Engineer: The target is a bacterial resolvase HTH domain-containing protein: MAGKKIDEKTRREVRTSYKNGVPKKKIAERFSISVTSVTRIIKEQPPGEKGAAEPRKSRDEEIKMKIAAIERRIRDLEEKILQMEAKKKKKGFWF

The starting binder is an antibody Fv, with each chain numbered sequentially: VH: EVQLQQSGAELVRPGSSVKISCKGSGYNFAGSYMNWVKQRPGQGLEWIGQILPGFGVTNYNGKFKGKATLTADKSSSTAYMQLSSLTSEDSAVYFCASNAFGRFYPMQFWGQGTSVTVSS VL: DIVLTQSPASLTVSLGQRATISCRASESVSYNIFSYLHWYQQKPGQPPKLLIYRADTLQSGIPARFSGSGSRTDFTLTINPVEADDVATYYCQQSNKLPTTFGGGTKLEIK

Predicted complex (target, then binder):
């Protein structure tokens, strides 16, 4: 049954499997398509993958996550400072 | 002294867009979150989102994704909010408000508000 | 999203009496020793004004007759004694999780 049309969902799953290190032969078996079709799908440029837009989005997400981590660290440090000041009050009680 | 000065009232037609501004002075604009808050007449406060101008980091209330777009210009210490595809539900006063430092801080400084009226 | 439920929606008190406003969170707004719950006052035609932050810390320049208490999910703003200048709507706000959220507000009136 040569020439069966391969839908976009299957193409995405094939590309993802290949990126994850699955051999082409196993991908072909899983999706019931030829190794030639797997190779063709891997060489295709998927819809919406144009230029640096996707890498920029991932970088923006990384920056956002780093900022959130710094903010949580600042919160933790502020709590430690308050706890240290409370301990100072207890030690200075006999004034 | 910290000041947040907002642009003037807007009267706009349905389906259009509007862009309002908030100029901050007297504090570290680039390193402080600028928040935007909606208040319909006689109603409570609704958080739209925030921007950290130094890094361009934005966080949106999911209700306002696709409605509001937050930007900032560090060189002029001005934050912007664009509202798109306006309807009567967008008629409100919009406030800018700054977290002094870090997103866990309260909104200490507030602009005077910008009235947006969407009318045929 | 963390829902903040204020009660009552409105209250009327006499001058010199105590006003008590509740804010309840749908999940904890506390982390370790801090509660990231803040209180604002808003008068008609004005922006909100910060009163209390982190549940119980009085903002600089706010009169000591305002106080806050509570932890995790249950918080209280107390005004004692109530003065004429306190006629306003009061909001709680949590900053523990995004999206940050506000309570529905409590309108205070004087008899």
């Amino acid at each position: 049954m040569a020439g069966k049309k391969i839908d976009e969902k299957t193409r995405r799953e094939v590309r993802t499997s290949y990126k994850n290190g699955v051999p082409k032969k196993k991908i072909a078996e899983r999706f019931s398509i030829s190794v030639t079709s797997v190779t063709r799908i891997i060489k295709e440029q998927p819809p919406g993958e144009k230029g640096a837009a996707e890498p920029r989005k991932s970088r923006d997400e990384e920056i956002k996550m780093k900022i959130a981590a710094i903010e949580r660290r600042i919160r933790d440090l502020e709590e430690k400072i308050l706890q240290m000041e409370a301990k100072k009050k207890k030690k200075g009680f006999w004034f | 002294e910290v000041q947040l000065q907002q642009s003037g009232a807007e009267l706009v037609r349905p389906g259009s867009s509007v862009k309002i501004s908030c100029k901050g002075s007297g504090y570290n604009f680039a390193g402080s979150y600028m928040n935007w808050v909606k208040q319909r007449p006689g109603q409570g406060l609704e958080w739209i989102g925030q921007i950290l101008p130094g890094f361009g980091v934005t966080n949106y209330n999911g209700k306002f994704k696709g409605k509001a777009t937050l930007t900032a210009d560090k060189s002029s210490s001005t934050a912007y909010m664009q509202l798109s595809s306006l309807t009567s539900e967008d008629s409100a006063v919009y406030f800018c408000a700054s977290n002094a430092f870090g997103r866990f801080y309260p909104m200490q400084f507030w602009g005077q508000g910008t009235s947006v009226t969407v009318s045929s | 999203d963390i829902v903040l439920t204020q009660s009552p929606a409105s209250l009327t008190v006499s001058l010199g009496q105590r006003a008590t406003i509740s804010c309840r969170a749908s999940e904890s707004v506390s982390y370790n020793i801090f509660s990231y719950l803040h209180w604002y006052q808003q008068k008609p035609g004005q922006p909100p004004k910060l009163l209390i932050y982190r549940a119980d810390t009085l903002q600089s320049g706010i009169p000591a007759r305002f106080s806050g208490s509570g932890s995790r999910t249950d918080f209280t703003l107390t005004i004692n004694p109530v003065e004429a200048d306190d006629v306003a709507t009061y909001y709680c706000q949590q900053s523990n999780k995004l999206p940050t959220t506000f309570g529905g507000g409590t309108k205070l009136e004087i008899k």

Where does it sit?

Analyst: Along a target helix. The heavy chain covers K64, I67 and the region around E71, while the light chain covers R75 through Q83. I label binder residues heavy or light, and the rest belong to the target. All structures and binding effects here are computational estimates that experiments would have to confirm.

Engineer: What does heavy F104L, in CDR-H3, do?

Analyst: It is expected to hurt. Heavy F104 lies against E71, R72 and R75, and with leucine the complex has no reliable pose. A flat ring probably suits those long side chains better than a branched group.

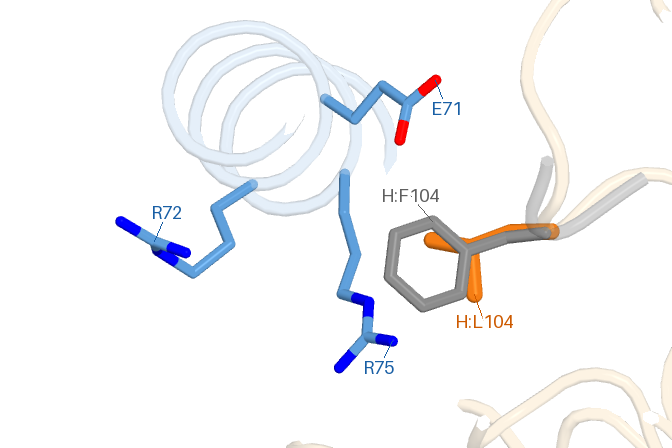
Heavy F104L near target E71, R72 and R75, with the old side chain gray, the new one orange and target residues blue. These views use one predicted model apiece and draw its polar contacts as dashes; the description keeps to bonds found in a majority of the models.

Engineer: And heavy F55K, in CDR-H2, with heavy F104I?

Analyst: This mutant is a poorer predicted binder, and its placement is uncertain. Lysine puts a charge where heavy F55 covers hydrophobic I67, and isoleucine removes the ring at heavy 104. Either could be responsible.

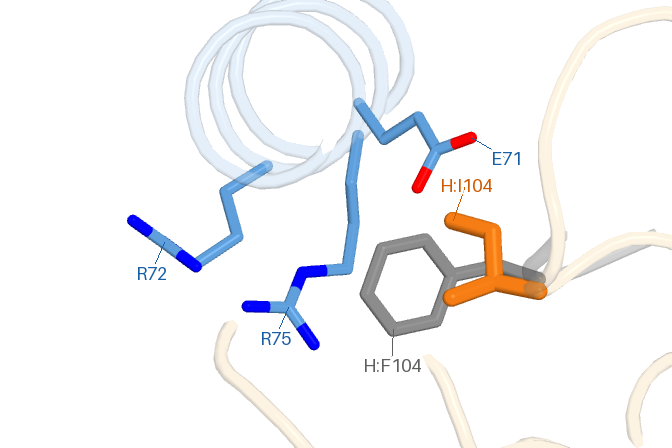
Heavy F104I laid onto the earlier pose, near target E71, R72 and R75.

Engineer: What about heavy F55R and heavy V57L, both in CDR-H2?

Analyst: They are predicted to be deleterious, leaving no dependable model of the complex. Arginine may be a poor partner for I67, or leucine may crowd the spot where heavy V57 rests on K64.

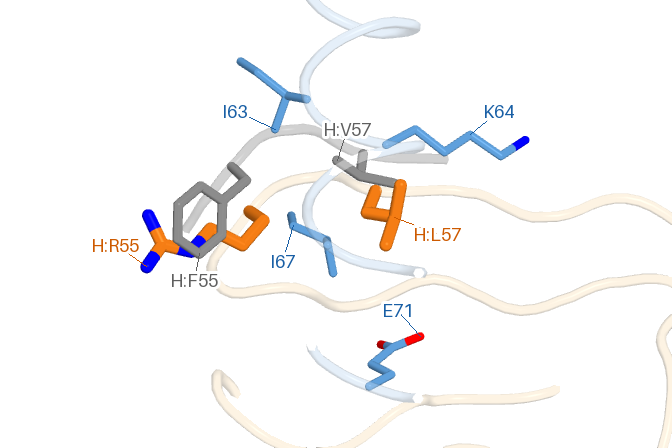
Heavy F55R and V57L near target I63, K64, I67 and E71.

Engineer: Suppose heavy F55L comes with light Y31I, in CDR-L1?

Analyst: That is expected to be a weaker binder, without a settled pose. Leucine keeps heavy 55 hydrophobic, but isoleucine cannot reproduce light Y31, which packs against R75, D76 and E79 and hydrogen bonds to D76. The two effects cannot be separated.

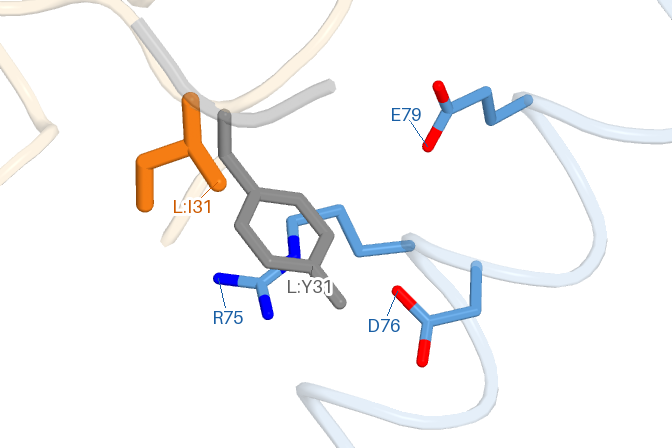
Light Y31I near target R75, D76 and E79.

Engineer: How do light Y31N and light I33Y fare in CDR-L1?

Analyst: They are expected to hurt, and the new contacts cannot be read reliably. Asparagine can hydrogen bond but lacks tyrosine's reach and surface. Tyrosine also adds bulk where light I33 meets E79 and Q83.

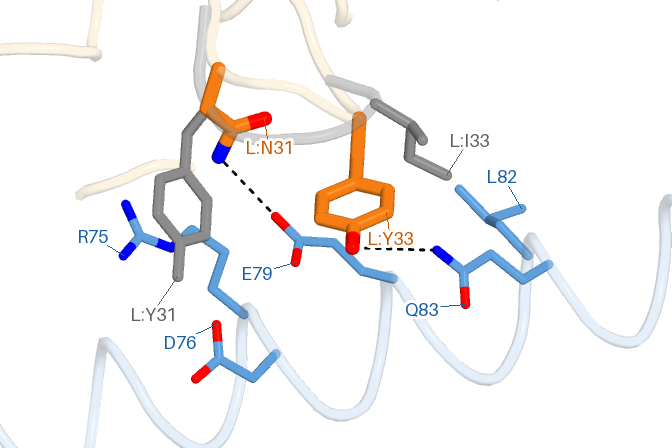
Light Y31N and I33Y near target R75, D76, E79, L82 and Q83.

Engineer: Heavy F104R with light Y31F?

Analyst: The pair is predicted to be deleterious, again with no trustworthy pose. Arginine may repel R72 and R75, while phenylalanine lacks the hydroxyl that bonds to D76.

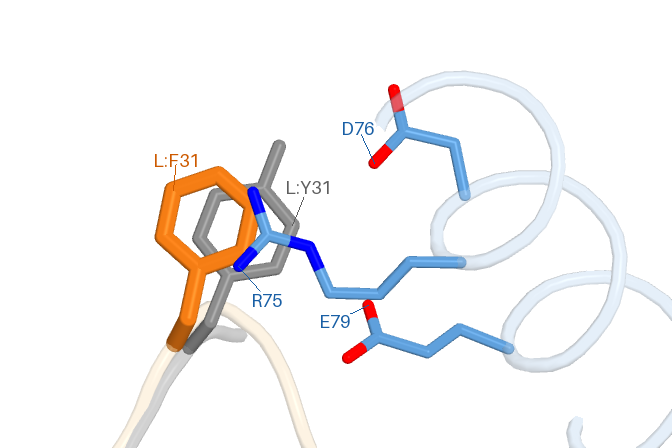
Light Y31F laid onto the earlier pose, near target R75, D76 and E79.

Engineer: What happens with heavy R103K and heavy F104Y, in CDR-H3?

Analyst: The mutant is predicted to be neutral. Lysine keeps arginine's salt bridge to E71, and tyrosine covers E71, R72 and R75 as phenylalanine does, although light I33 slips off E79. Charge and ring are both preserved, which may explain the tolerance. The starting design remains the running best.

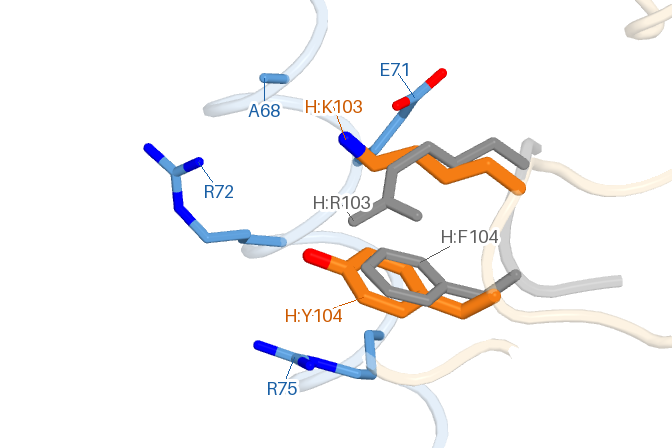
Heavy R103K and F104Y near target A68, E71, R72 and R75.

Engineer: And heavy F101Y with heavy R103G, in the same loop?

Analyst: Predicted binding is about unchanged. Neither ring at heavy 101 holds a steady contact, and glycine gives up the E71 salt bridge. Heavy F104 leaves R72, and light N32 loses its bond to E79. Light I33 trades packing on E79 for a backbone hydrogen bond, and light N96 bonds to R75. The salt bridge therefore looks dispensable.

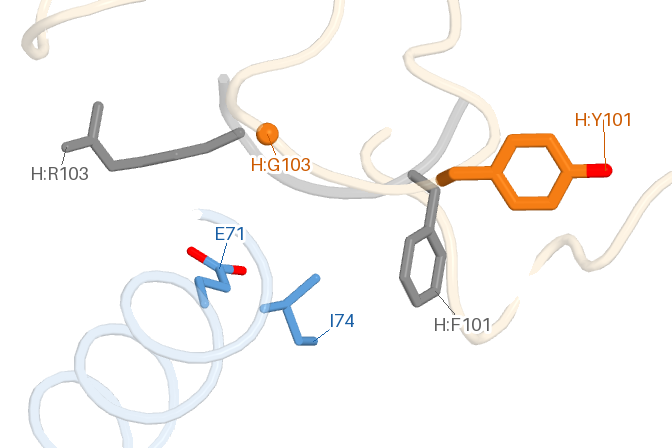
Heavy F101Y and R103G near target E71 and I74.

Engineer: What of heavy Y105G in CDR-H3 and light N32L in CDR-L1?

Analyst: Together they are expected to make little difference. Glycine drops tyrosine's packing and hydrogen bond with E78, and leucine packs against E79 where asparagine hydrogen bonds. New contacts may compensate, including a salt bridge from light R54 to E78. Neither substitution is kept.

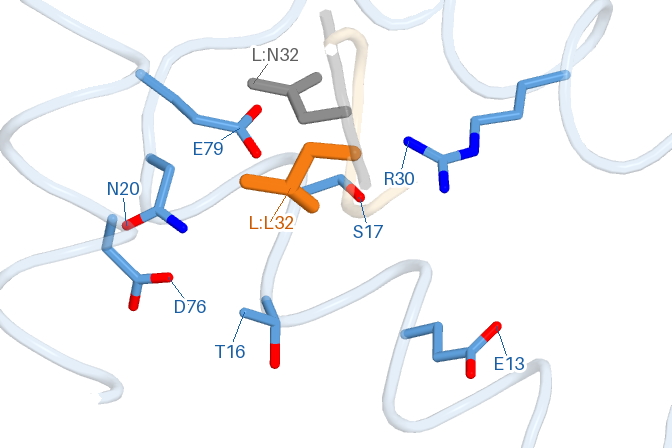
Light N32L, with the old binder laid onto the new pose, near target residues including N20, R30, D76 and E79.

Engineer: Heavy L52R, in CDR-H2, with light Y36S, in CDR-L1?

Analyst: This is a poorer predicted binder that finds no convincing position. Arginine brings charge to the contact heavy L52 makes with I67, and serine is probably too short to replace light Y36 against R75.

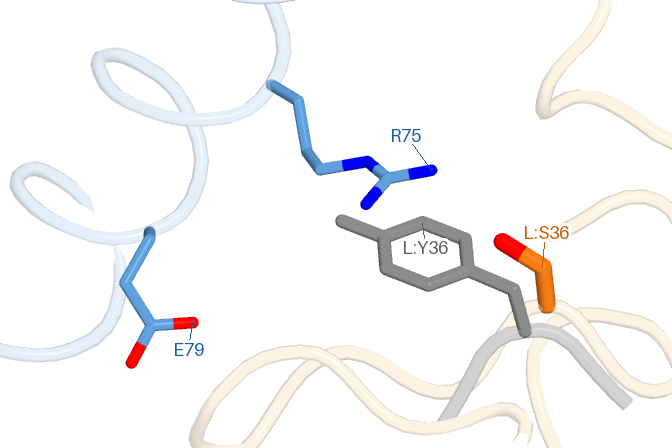
Light Y36S near target R75 and E79.

Engineer: How about light D56S in CDR-L2 and light K97N in CDR-L3?

Analyst: They are predicted to be neutral. Each removes a charge, but neither position engages the target steadily before or after.

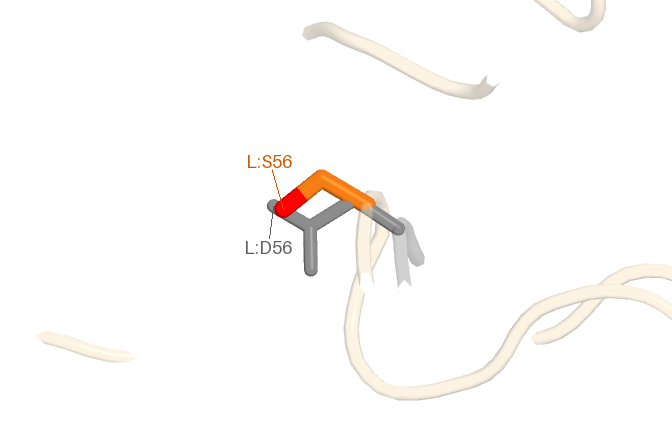
Light D56S, with no target residue close enough to draw.

Engineer: And heavy Y33F, in CDR-H1, plus heavy Y105I?

Analyst: Expect a weaker binder, with an unresolved pose. The substitutions remove the hydroxyls that bond to E71 and E78, respectively. Since the glycine mutant tolerates losing heavy Y105, I suspect heavy Y33, though isoleucine could cause trouble of its own.

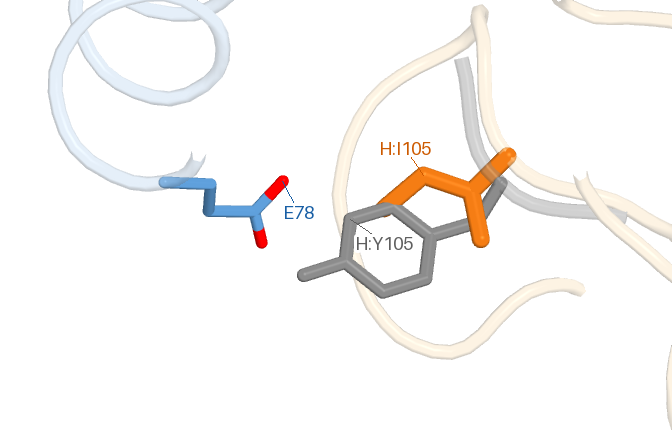
Heavy Y105I laid onto the earlier pose, near target E78.

Engineer: What does light Q59E do in CDR-L2?

Analyst: It is expected neither to help nor to hurt. Glutamine and glutamate both lack a lasting target contact here, so the added charge presumably has no partner.

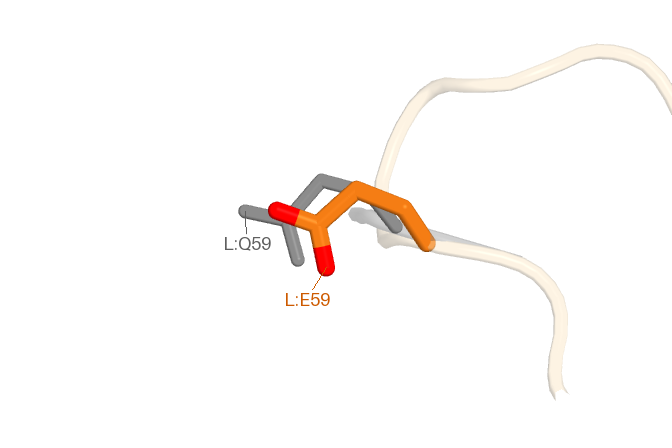
Light Q59E, with no target residue near enough to show.

Engineer: Heavy F104I together with light Y31S?

Analyst: That combination is expected to hurt, and no clear pose emerges. It removes both rings flanking R75, and serine's hydroxyl probably falls short of D76. The running best is still the starting design.

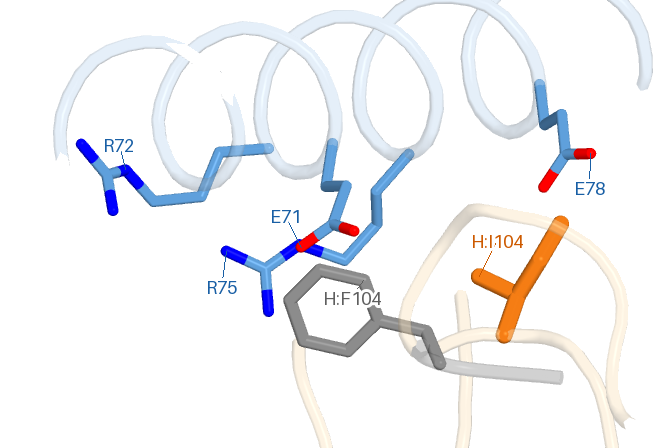
Heavy F104I laid onto the earlier pose, near target E71, R72, R75 and E78.

Engineer: What about light F34Y, in CDR-L1?

Analyst: It is predicted to be beneficial. Tyrosine keeps phenylalanine's packing on E79 and L82 and extends it to Q83. Light R54 also reaches L82 and light N96 bonds to R75, while light I33 leaves E79. A ring with a polar tip plausibly suits this mixed surface. This becomes the running best.

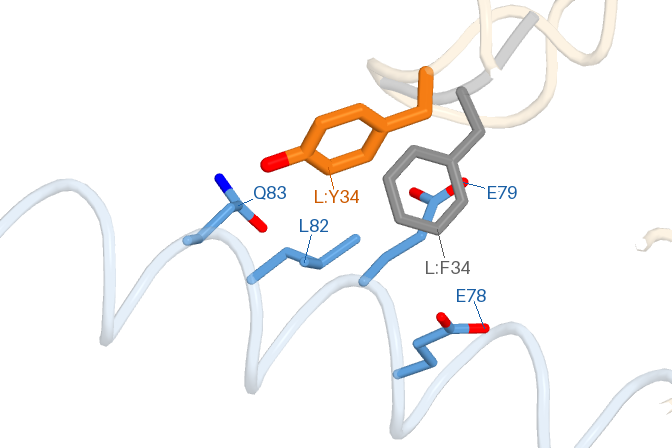
Light F34Y near target E78, E79, L82 and Q83.

Engineer: On that background, heavy R103F with light I33Q?

Analyst: The mutant is expected to be a stronger binder. Phenylalanine gives up the E71 salt bridge and only grazes E71 and R75, but heavy F101 now settles against I67, I70 and E71. Glutamine retains isoleucine's contact with Q83 and adds a backbone hydrogen bond to E79, while light N32 loses its bond there. Extra hydrophobic burial may matter, but neither substitution can take sole credit. Both join the running best.

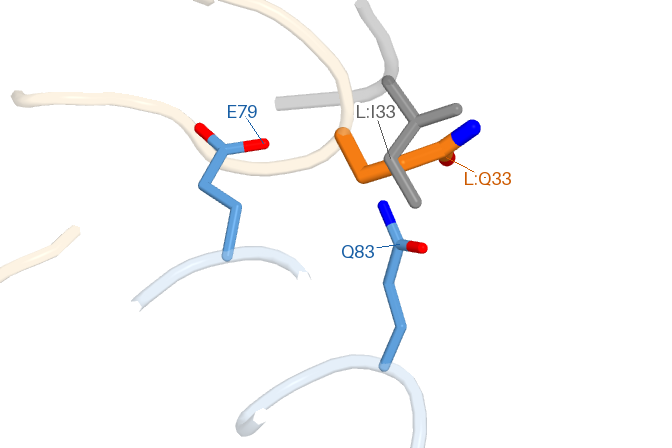
Light I33Q near target E79 and Q83.

Engineer: And adding heavy Y105H with light K97E?

Analyst: That gives a better predicted binder, so both are kept. Histidine retains the hydrogen bond to E78 without tyrosine's packing. Where lysine has no steady partner, glutamate touches V22 and forms salt bridges with K26 and R30. Light E27 also pairs with K26, and heavy F103 gains packing on G21 and a backbone bond to E71. Since light K97N is neutral in its mutant, supplying negative charge may matter more than removing positive charge, though histidine's share is unknown.

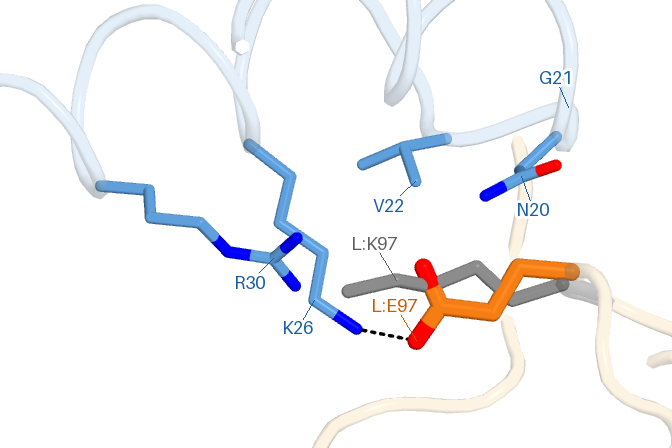
Light K97E, with the old binder laid onto the new pose, near target N20, G21, V22, K26 and R30.

Engineer: Which design is best overall?

Analyst: The one carrying heavy R103F and Y105H with light I33Q, F34Y and K97E. It is a far better predicted binder than the start, with moderate confidence in its modelled interface: VH: EVQLQQSGAELVRPGSSVKISCKGSGYNFAGSYMNWVKQRPGQGLEWIGQILPGFGVTNYNGKFKGKATLTADKSSSTAYMQLSSLTSEDSAVYFCASNAFGFFHPMQFWGQGTSVTVSS VL: DIVLTQSPASLTVSLGQRATISCRASESVSYNQYSYLHWYQQKPGQPPKLLIYRADTLQSGIPARFSGSGSRTDFTLTINPVEADDVATYYCQQSNELPTTFGGGTKLEIK

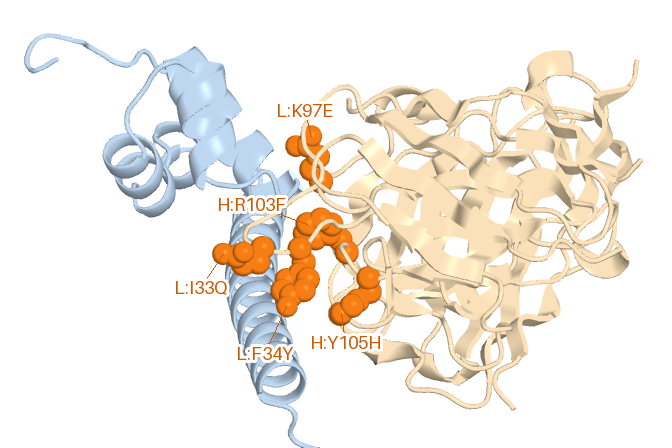
The final complex, with the target pale blue, the binder pale orange and side chains that differ from the start as orange spheres.

Engineer: So what does this target want from a binder?

Analyst: The predictions favor hydrophobic cover around I67 from heavy L52, F55, V57 and F101, and an aromatic ring at heavy 104 against E71 and R75. They favor tyrosines that both pack and hydrogen bond: heavy Y33 at E71, light Y31 at D76, light Y36 at R75 and E79, and light Y34 at the backbone of L82 and Q83. Acidic side chains at light 27 and 97 suit K26 and R30, while heavy 103 needs no positive charge. They disfavor charges facing I67, nonaromatic residues at heavy 104 and replacing light Y31, although most of that evidence comes from paired substitutions.